# A nanobody against the Actinotalea YdhG-like domain-containing protein

Target, the YdhG-like domain-containing protein from Actinotalea: MATRKPPAHRPEEVDAYLAALPVGQRDALDALRRQIRDVAPAATERVAYGVPSFHHDGPLVSYGAFRNHVSLVSQSPALIRRLADRLTGLDVSGSTIRFAPESPLPPEVVELVVRERLAENAARREARETGRTRGTAD

Starting nanobody, numbered sequentially like the target: EVQLVESGGGLVQAGGSLRLSCVASGITIKDYNFAWYRQPPGNERDWVATIMDDMTRYADSVKGRFTVSRDNAKNTLYLQMNSLEPEDTATYYCWDINLPIWGQGTLVTVSS

Predicted complex (target, then binder):
Amino acid sequence: MATRKPPAHRPEEVDAYLAALPVGQRDALDALRRQIRDVAPAATERVAYGVPSFHHDGPLVSYGAFRNHVSLVSQSPALIRRLADRLTGLDVSGSTIRFAPESPLPPEVVELVVRERLAENAARREARETGRTRGTAD
Amino acid sequence: EVQLVESGGGLVQAGGSLRLSCVASGITIKDYNFAWYRQPPGNERDWVATIMDDMTRYADSVKGRFTVSRDNAKNTLYLQMNSLEPEDTATYYCWDINLPIWGQGTLVTVSS
Repeated sequence: MATRKPPAHRPEEVDAYLAALPVGQRDALDALRRQIRDVAPAATERVAYGVPSFHHDGPLVSYGAFRNHVSLVSQSPALIRRLADRLTGLDVSGSTIRFAPESPLPPEVVELVVRERLAENAARREARETGRTRGTAD
Repeated sequence: EVQLVESGGGLVQAGGSLRLSCVASGITIKDYNFAWYRQPPGNERDWVATIMDDMTRYADSVKGRFTVSRDNAKNTLYLQMNSLEPEDTATYYCWDINLPIWGQGTLVTVSS
């Protein structure tokens, strides 16, 4: 039923989204975008769900500007909960890490989140291909 | 187990309004990001609206007419659809961006 085609790579949509932002938010998200690309060079990007989004073996991360902050959206609340000790002092909510444009996330946090999302997506893909169920791992 | 159940669809005249609901179980919706999609008959699913944290986004075709919201106490997402047009006829789905899972959908038919 759920065959997952990689979404089209449309970086120009992301370029346009960023170009429309005030300069502080734009610079912060440009930097974040580069950091994500560095960790996941094979990921595709486009605007999805109304925000810049990366895809690799499924949704990877999203990011965007909001009224009072910018955010890295891990797309996995479970991952954020699992990494809580590594995210101490950051403004987390559900699957999202909020930050002020002038106070960028530590590069090692961005790397950690993206790598863990890559691993989650790979594990999910492998489980589908082998027919494994979650129930036996509990 | 995580489930999303849409309701509130039906037959409505052009110009009318409907409010769709999506009740979640197995997760607390305040921790998750959601989108509404719709599938017109014989077509692919189209993105309609997103709610992430405090932020909402809308497809151009529905902006100004549709409003997405959530009630965390009821663990329910809403899509308020106003000024409906025949082109809005579709099965509407709520979708958890994170898991990802789809609900079963609720049919909206807009007659002229």

All structures and binding outcomes here were predicted by computer, and none was measured.

## CDR3 and the loops beside it

P100D yielded a binder predicted to grip the target more firmly than the starting design did. The CDR3 proline had only grazed target R124, whereas the aspartate formed a salt bridge with target R4, and binder N33 gained a hydrogen bond to target Q75. Replacing a rigid ring with a flexible, polar side chain may have helped the loop settle. This candidate became the baseline.

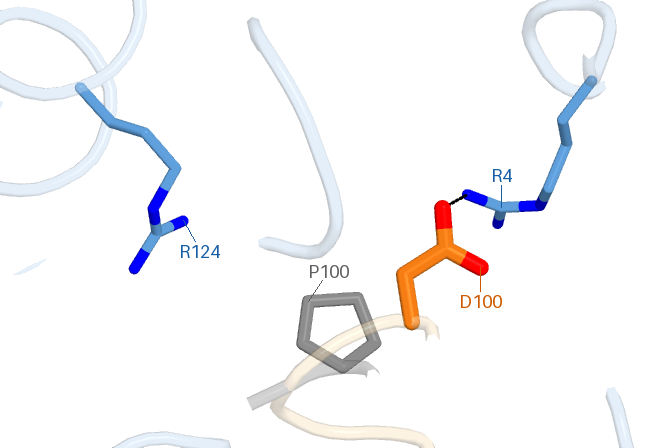
P100D near target R4 and R124, with the old side chain gray, the new one orange and target residues blue. Here and below, any dashes link polar atoms that lie close in one sampled model; the text counts only contacts that most of the models share.

Under N33Y and N98L together, predicted affinity fell steeply. These asparagines, in CDR1 and CDR3, had both hydrogen-bonded to target Q75, and N33 also to target S95. The tyrosine instead lay against target V73 and T96, the leucine against target P77 and S95, and the salt bridge to target R4 disappeared. Nonpolar contact seemed a poor exchange for those hydrogen bonds, though neither mutation could be blamed alone. Both were dropped.

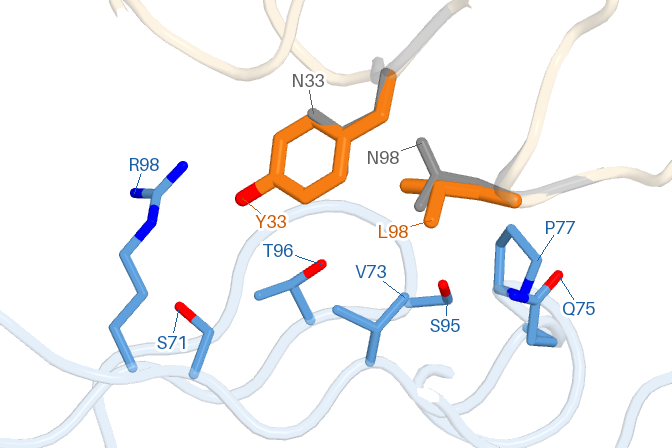
N33Y and N98L near target Q75, P77 and S95, with the old binder superimposed on the new pose.

The binder with D54N was predicted to underperform the baseline. In CDR2, the aspartate had been at the margin of target F66, H69 and R98, and the asparagine kept only a faint touch on R98. Such slight contacts did not explain the loss. D54 stayed.

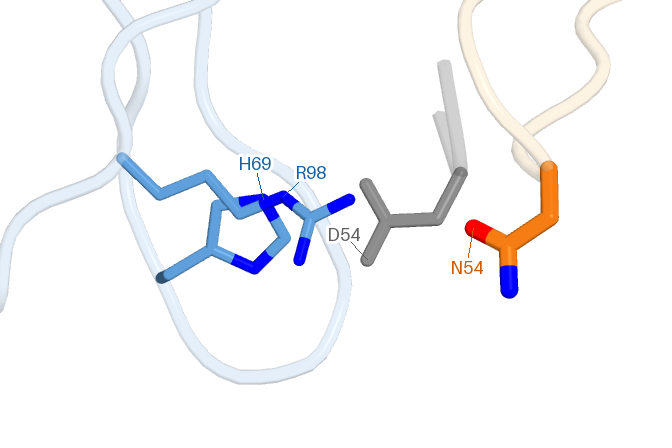
D54N beside target H69 and R98.

The prediction for N33E with T50I was a loss of binding. The longer glutamate kept the hydrogen bond to target S95 but not the one to Q75. In CDR2, isoleucine rested against target Y49 but lacked the hydroxyl with which threonine had bonded to its backbone. Binder D31 and Y32 also lost contact with target P77. Either mutation could have been responsible, and neither was kept.

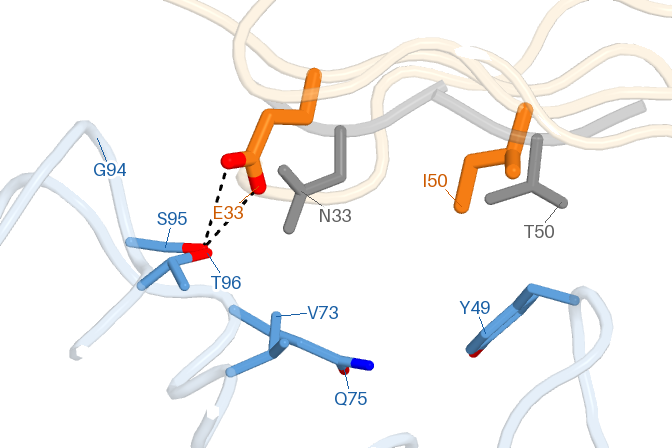
N33E and T50I among target Y49, Q75 and S95.

Following D100R, the target was predicted to be bound better than by the baseline. The salt bridge to target R4 gave way to contact with target P59, and binder M55 met target G64. Arginine's long aliphatic stem could suit a proline surface, but its charge sat close to the like charge of target R124, so the contacts explained the gain only in part. R100 entered the baseline.

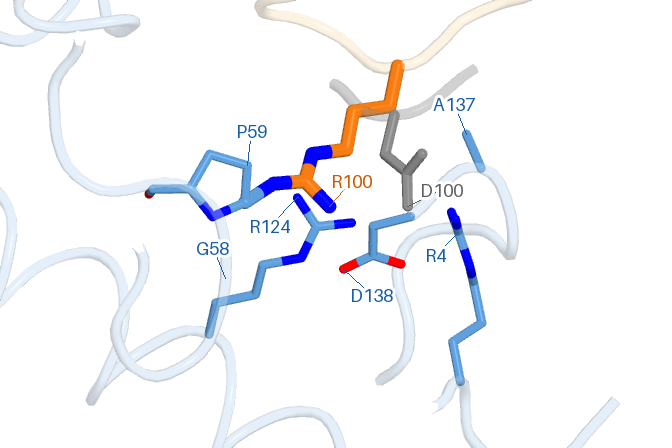
D100R with target R4, G58, P59 and R124.

The computed effect of L99T on binding was essentially nil. This CDR3 leucine had no lasting contact with the target, and threonine only brushed target R124. Small shifts elsewhere, including a lost hydrogen bond between binder N98 and target Q75, made no net difference. L99 remained.

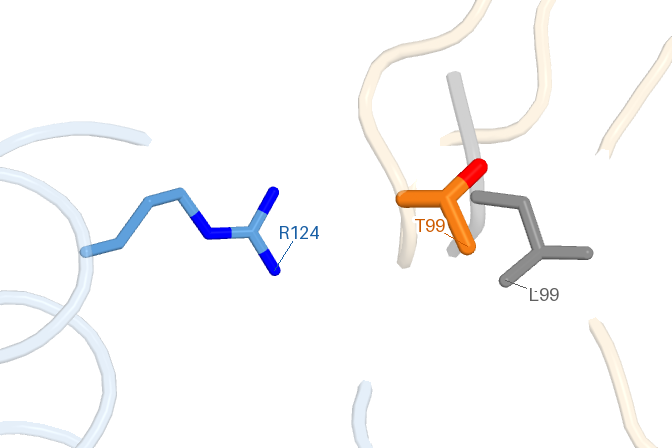
L99T near target R124.

## CDR1 and CDR2 along the target's helix and strands

Y32W gave a binder predicted to hold the target far less firmly than the baseline. Both rings lay against P77, in a target helix, so the contacts did not account for the drop. The larger indole may have fitted poorly at this CDR1 position. The tyrosine was retained.

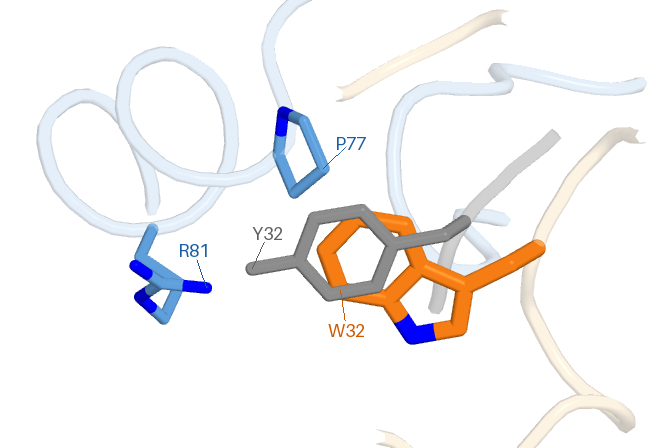
Y32W beside target P77 and R81.

With T56Y, predicted affinity hardly moved. The CDR2 threonine had just reached F66, on a target strand, and tyrosine made fuller contact with it. Aromatic rings often pair well, but this pairing brought no evident benefit and was not adopted.

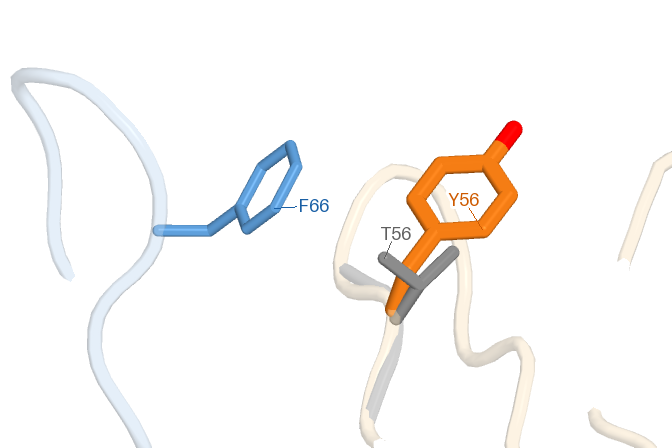
T56Y next to target F66.

The D54Y binder fell short of the baseline in the prediction. Aspartate had rested against target F66 in this baseline; tyrosine kept that contact, leaned on target R98 and hydrogen-bonded to target S71. However, binder D53 lost its salt bridge with R98, and binder M55 left target G64. The ring probably disturbed its neighbours at a cost greater than its own contribution, and it was discarded.

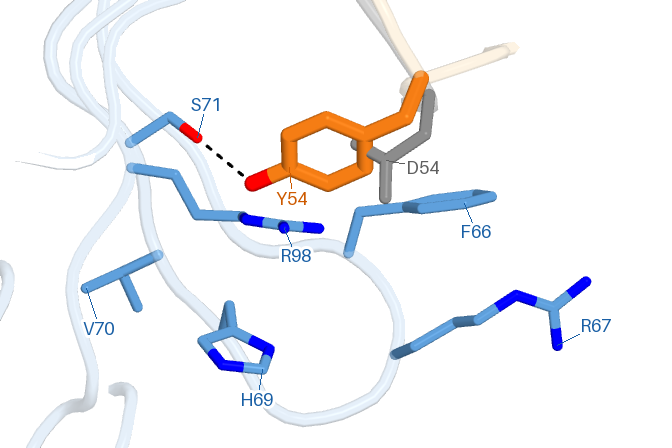
D54Y among target F66, S71 and R98.

For D31Q, the predicted verdict was no real change. The CDR1 aspartate had skimmed target P77, G94 and S95, while the longer glutamine reached a hydrogen bond with target R81. A bond at the rim competes with water, which may be why it added so little. The baseline kept D31.

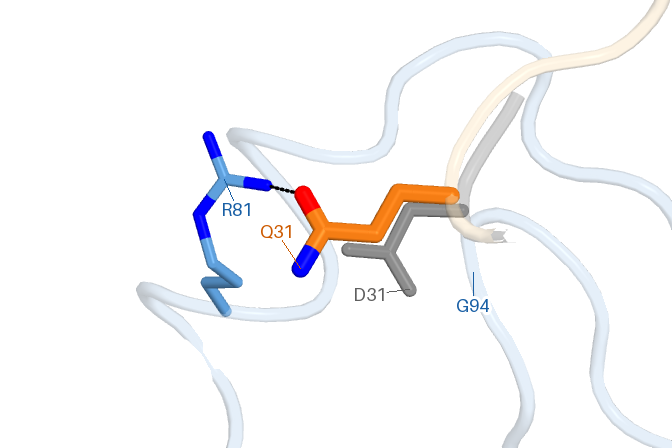
D31Q with target R81 and G94.

After N33M, the target was expected to be bound far worse than by the baseline. Methionine touched target Y49 but could not replace the asparagine's hydrogen bonds to target Q75 and S95. Binder M52 also lost its contacts with target Y49 and V51. This single mutation suggested that position 33 needed a polar group, and that a long greasy chain unsettled the packing nearby. It was rejected.

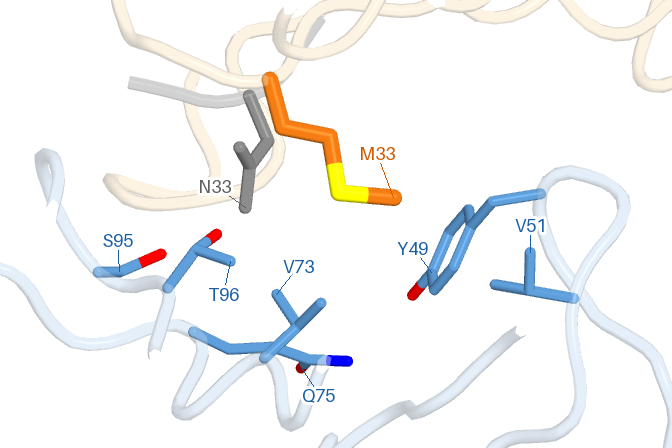
N33M among target Y49, V51, Q75 and S95.

The modelled effect of D53E on binding was strongly unfavorable. The CDR2 aspartate had hydrogen-bonded to target S93, nestled against target T96 and formed a salt bridge with target R98. Glutamate touched S93 and bonded to the backbone of target S95, but the salt bridge was gone. Since the charge was unchanged, one extra methylene had apparently carried the carboxylate out of position. D53 stayed.

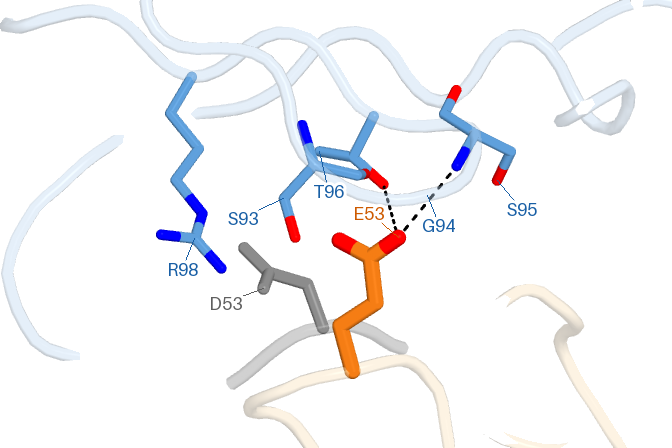
D53E with target S93, S95, T96 and R98.

## CDR3 and the polar patch at target Q75 and S95

R100K produced a binder predicted to grip about as firmly as the baseline. Lysine preserved the contact with target P59 without the close approach to the like charge of target R124, while binder N98 lost some contact with target Q75. The guanidinium group therefore seemed dispensable, but with no gain to show for the swap, R100 remained.

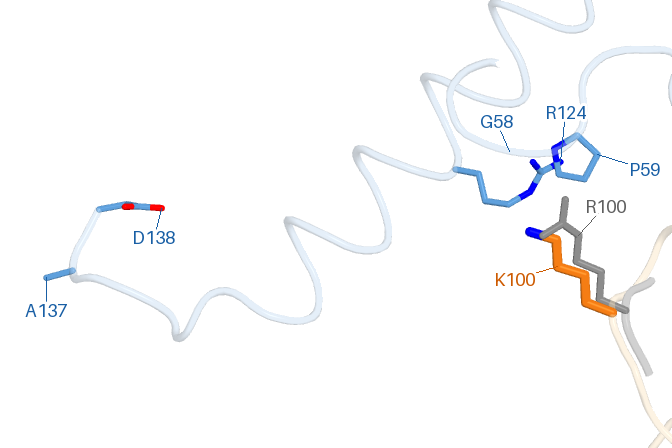
R100K near target G58, P59 and R124.

Under T56I and L99H, computed affinity went down. Isoleucine, like threonine, scarcely reached target F66, and histidine only grazed target R124, where leucine had made no stable contact. Binder N98 lost some contact with target Q75, yet binder D54 gained a salt bridge to target R98 and binder R100 a hydrogen bond to the backbone of target D57. The contacts offered no clear explanation, and the pair was dropped.

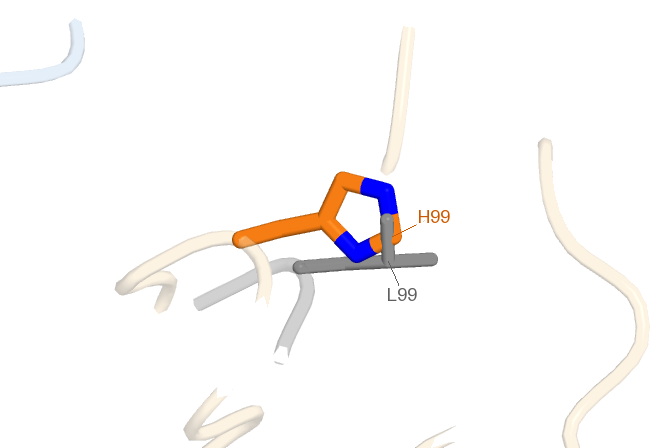
L99H, with no target residue near enough to be drawn.

The binder with N33D and N98S was predicted to outbind the baseline. Aspartate, much the same size as asparagine, kept the hydrogen bond to target S95, and the smaller serine still touched target Q75. Both positions gave up their hydrogen bonds to Q75, but binder I97 now lay against it, and binder R100 hydrogen-bonded to target N121. CDR3 may have seated itself better, though the credit could not be divided between the mutations. Both were carried forward.

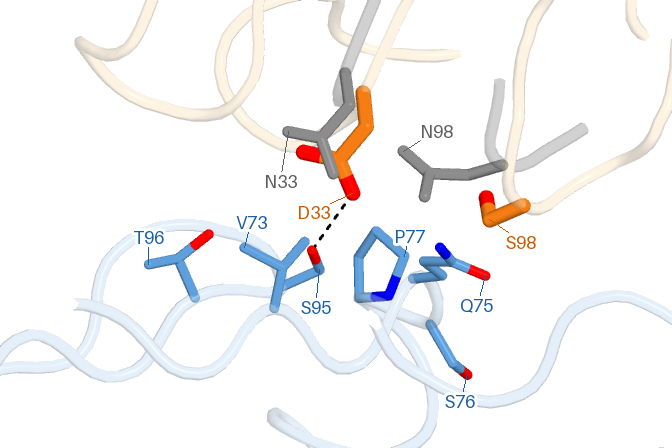
N33D and N98S around target Q75, P77 and S95.

## The edges of the interface

The prediction for T56L with R100D was no appreciable change in binding. Leucine remained on the fringe of target F66. Aspartate gave up the arginine's contacts with target G58, P59, N121 and R124, but also removed a positive charge near target R117 and R124, and binder S98 gained a hydrogen bond to the backbone of target Q75. These effects may have cancelled, which cautioned against assigning position 100 a required charge. The baseline stood.

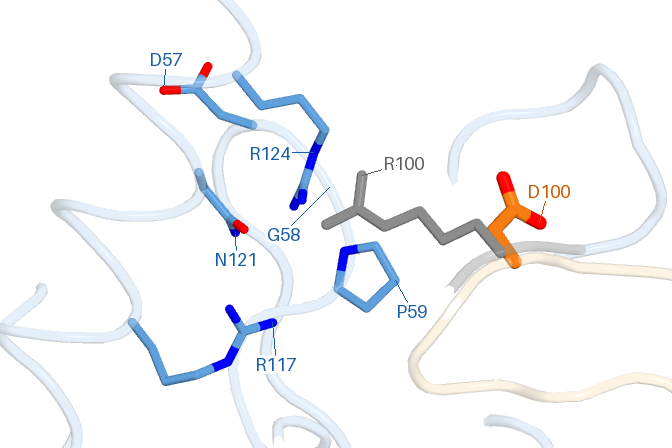
R100D with target G58, P59, R117, N121 and R124.

Following T56V, the target was predicted to be bound about as well as before. Replacing the hydroxyl with a methyl group gave closer contact with target F66, and binder D54 picked up a hydrogen bond to target H69. As with tyrosine, extra contact from position 56 seemed to count for little, and T56 was kept.

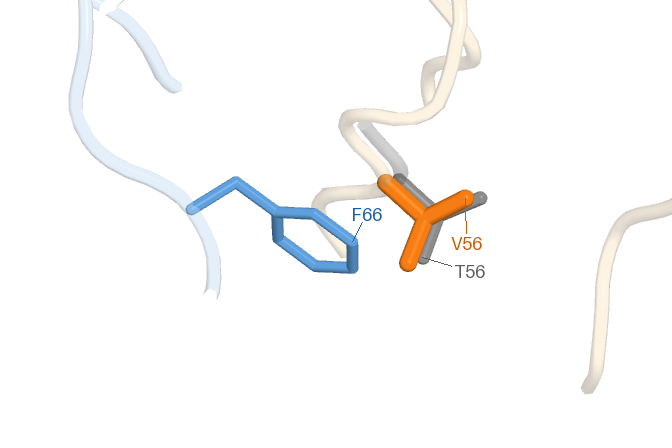
T56V beside target F66.

The computed effect of Y32F with D54S was neutral. Phenylalanine lay against target P77 as tyrosine had, while serine largely withdrew from target F66. Unless the two mutations offset each other, neither the tyrosine hydroxyl nor the charge at position 54 was essential in this baseline. Neither mutation was adopted.

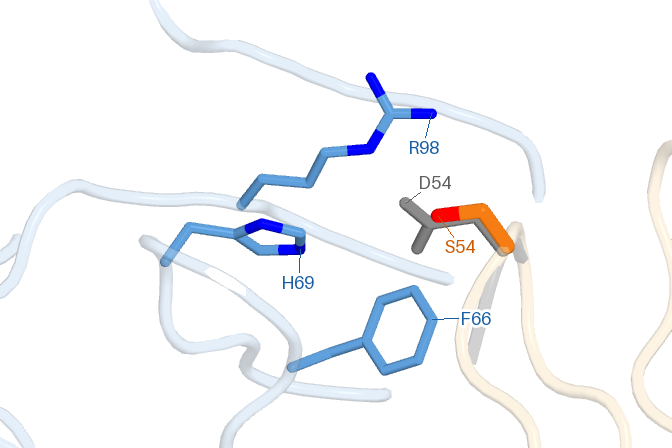
D54S near target F66, H69 and R98.

## What the target wants

The best design carried N33D, N98S and P100R, the last reached by way of aspartate. It was predicted to bind far better than the starting nanobody, with a confidently modelled interface.

Final nanobody: EVQLVESGGGLVQAGGSLRLSCVASGITIKDYDFAWYRQPPGNERDWVATIMDDMTRYADSVKGRFTVSRDNAKNTLYLQMNSLEPEDTATYYCWDISLRIWGQGTLVTVSS

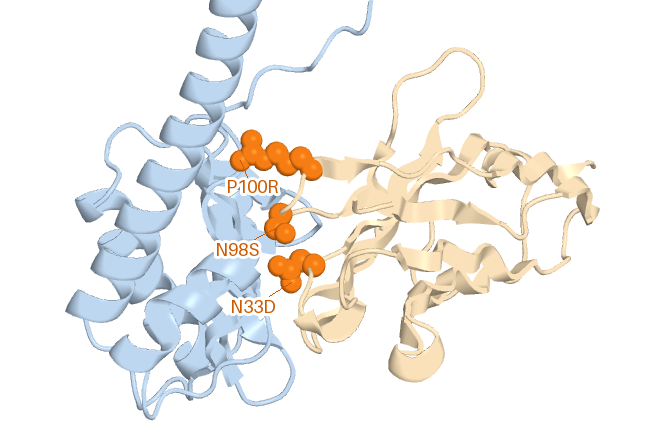
The final complex, with the target pale blue, the binder pale orange and side chains that differ from the start as orange spheres.

The predictions favored a binder that wrapped target Y49, G50 and V51 with framework W47, CDR2 residues T50, M52, M55 and R57, and CDR3 residue I97. Mostly nonpolar surfaces did this work, while T50 and R57 also hydrogen-bonded to the target backbone. Of these positions only T50 was varied, and only in a pair, so their importance was inferred from the structures.

The sharpest predicted preferences concerned size and polarity. Binder position 53 favored aspartate, placed to meet target S93 and R98. Position 33 favored a short polar side chain, aspartate or asparagine, facing target S95. Position 32 suited a single aromatic ring against target P77, and serine at 98, together with D33, suited the surface at target Q75. Position 100 did better with a charged side chain than with proline, arginine and lysine faring alike and the sign of the charge mattering inconsistently.

The predictions argued against tryptophan at 32, long or bulky residues at 33, glutamate at 53, and asparagine or tyrosine at 54. Single mutations at 31, 56 and 99 were tolerated, but their added contacts at the rim brought no predicted gain.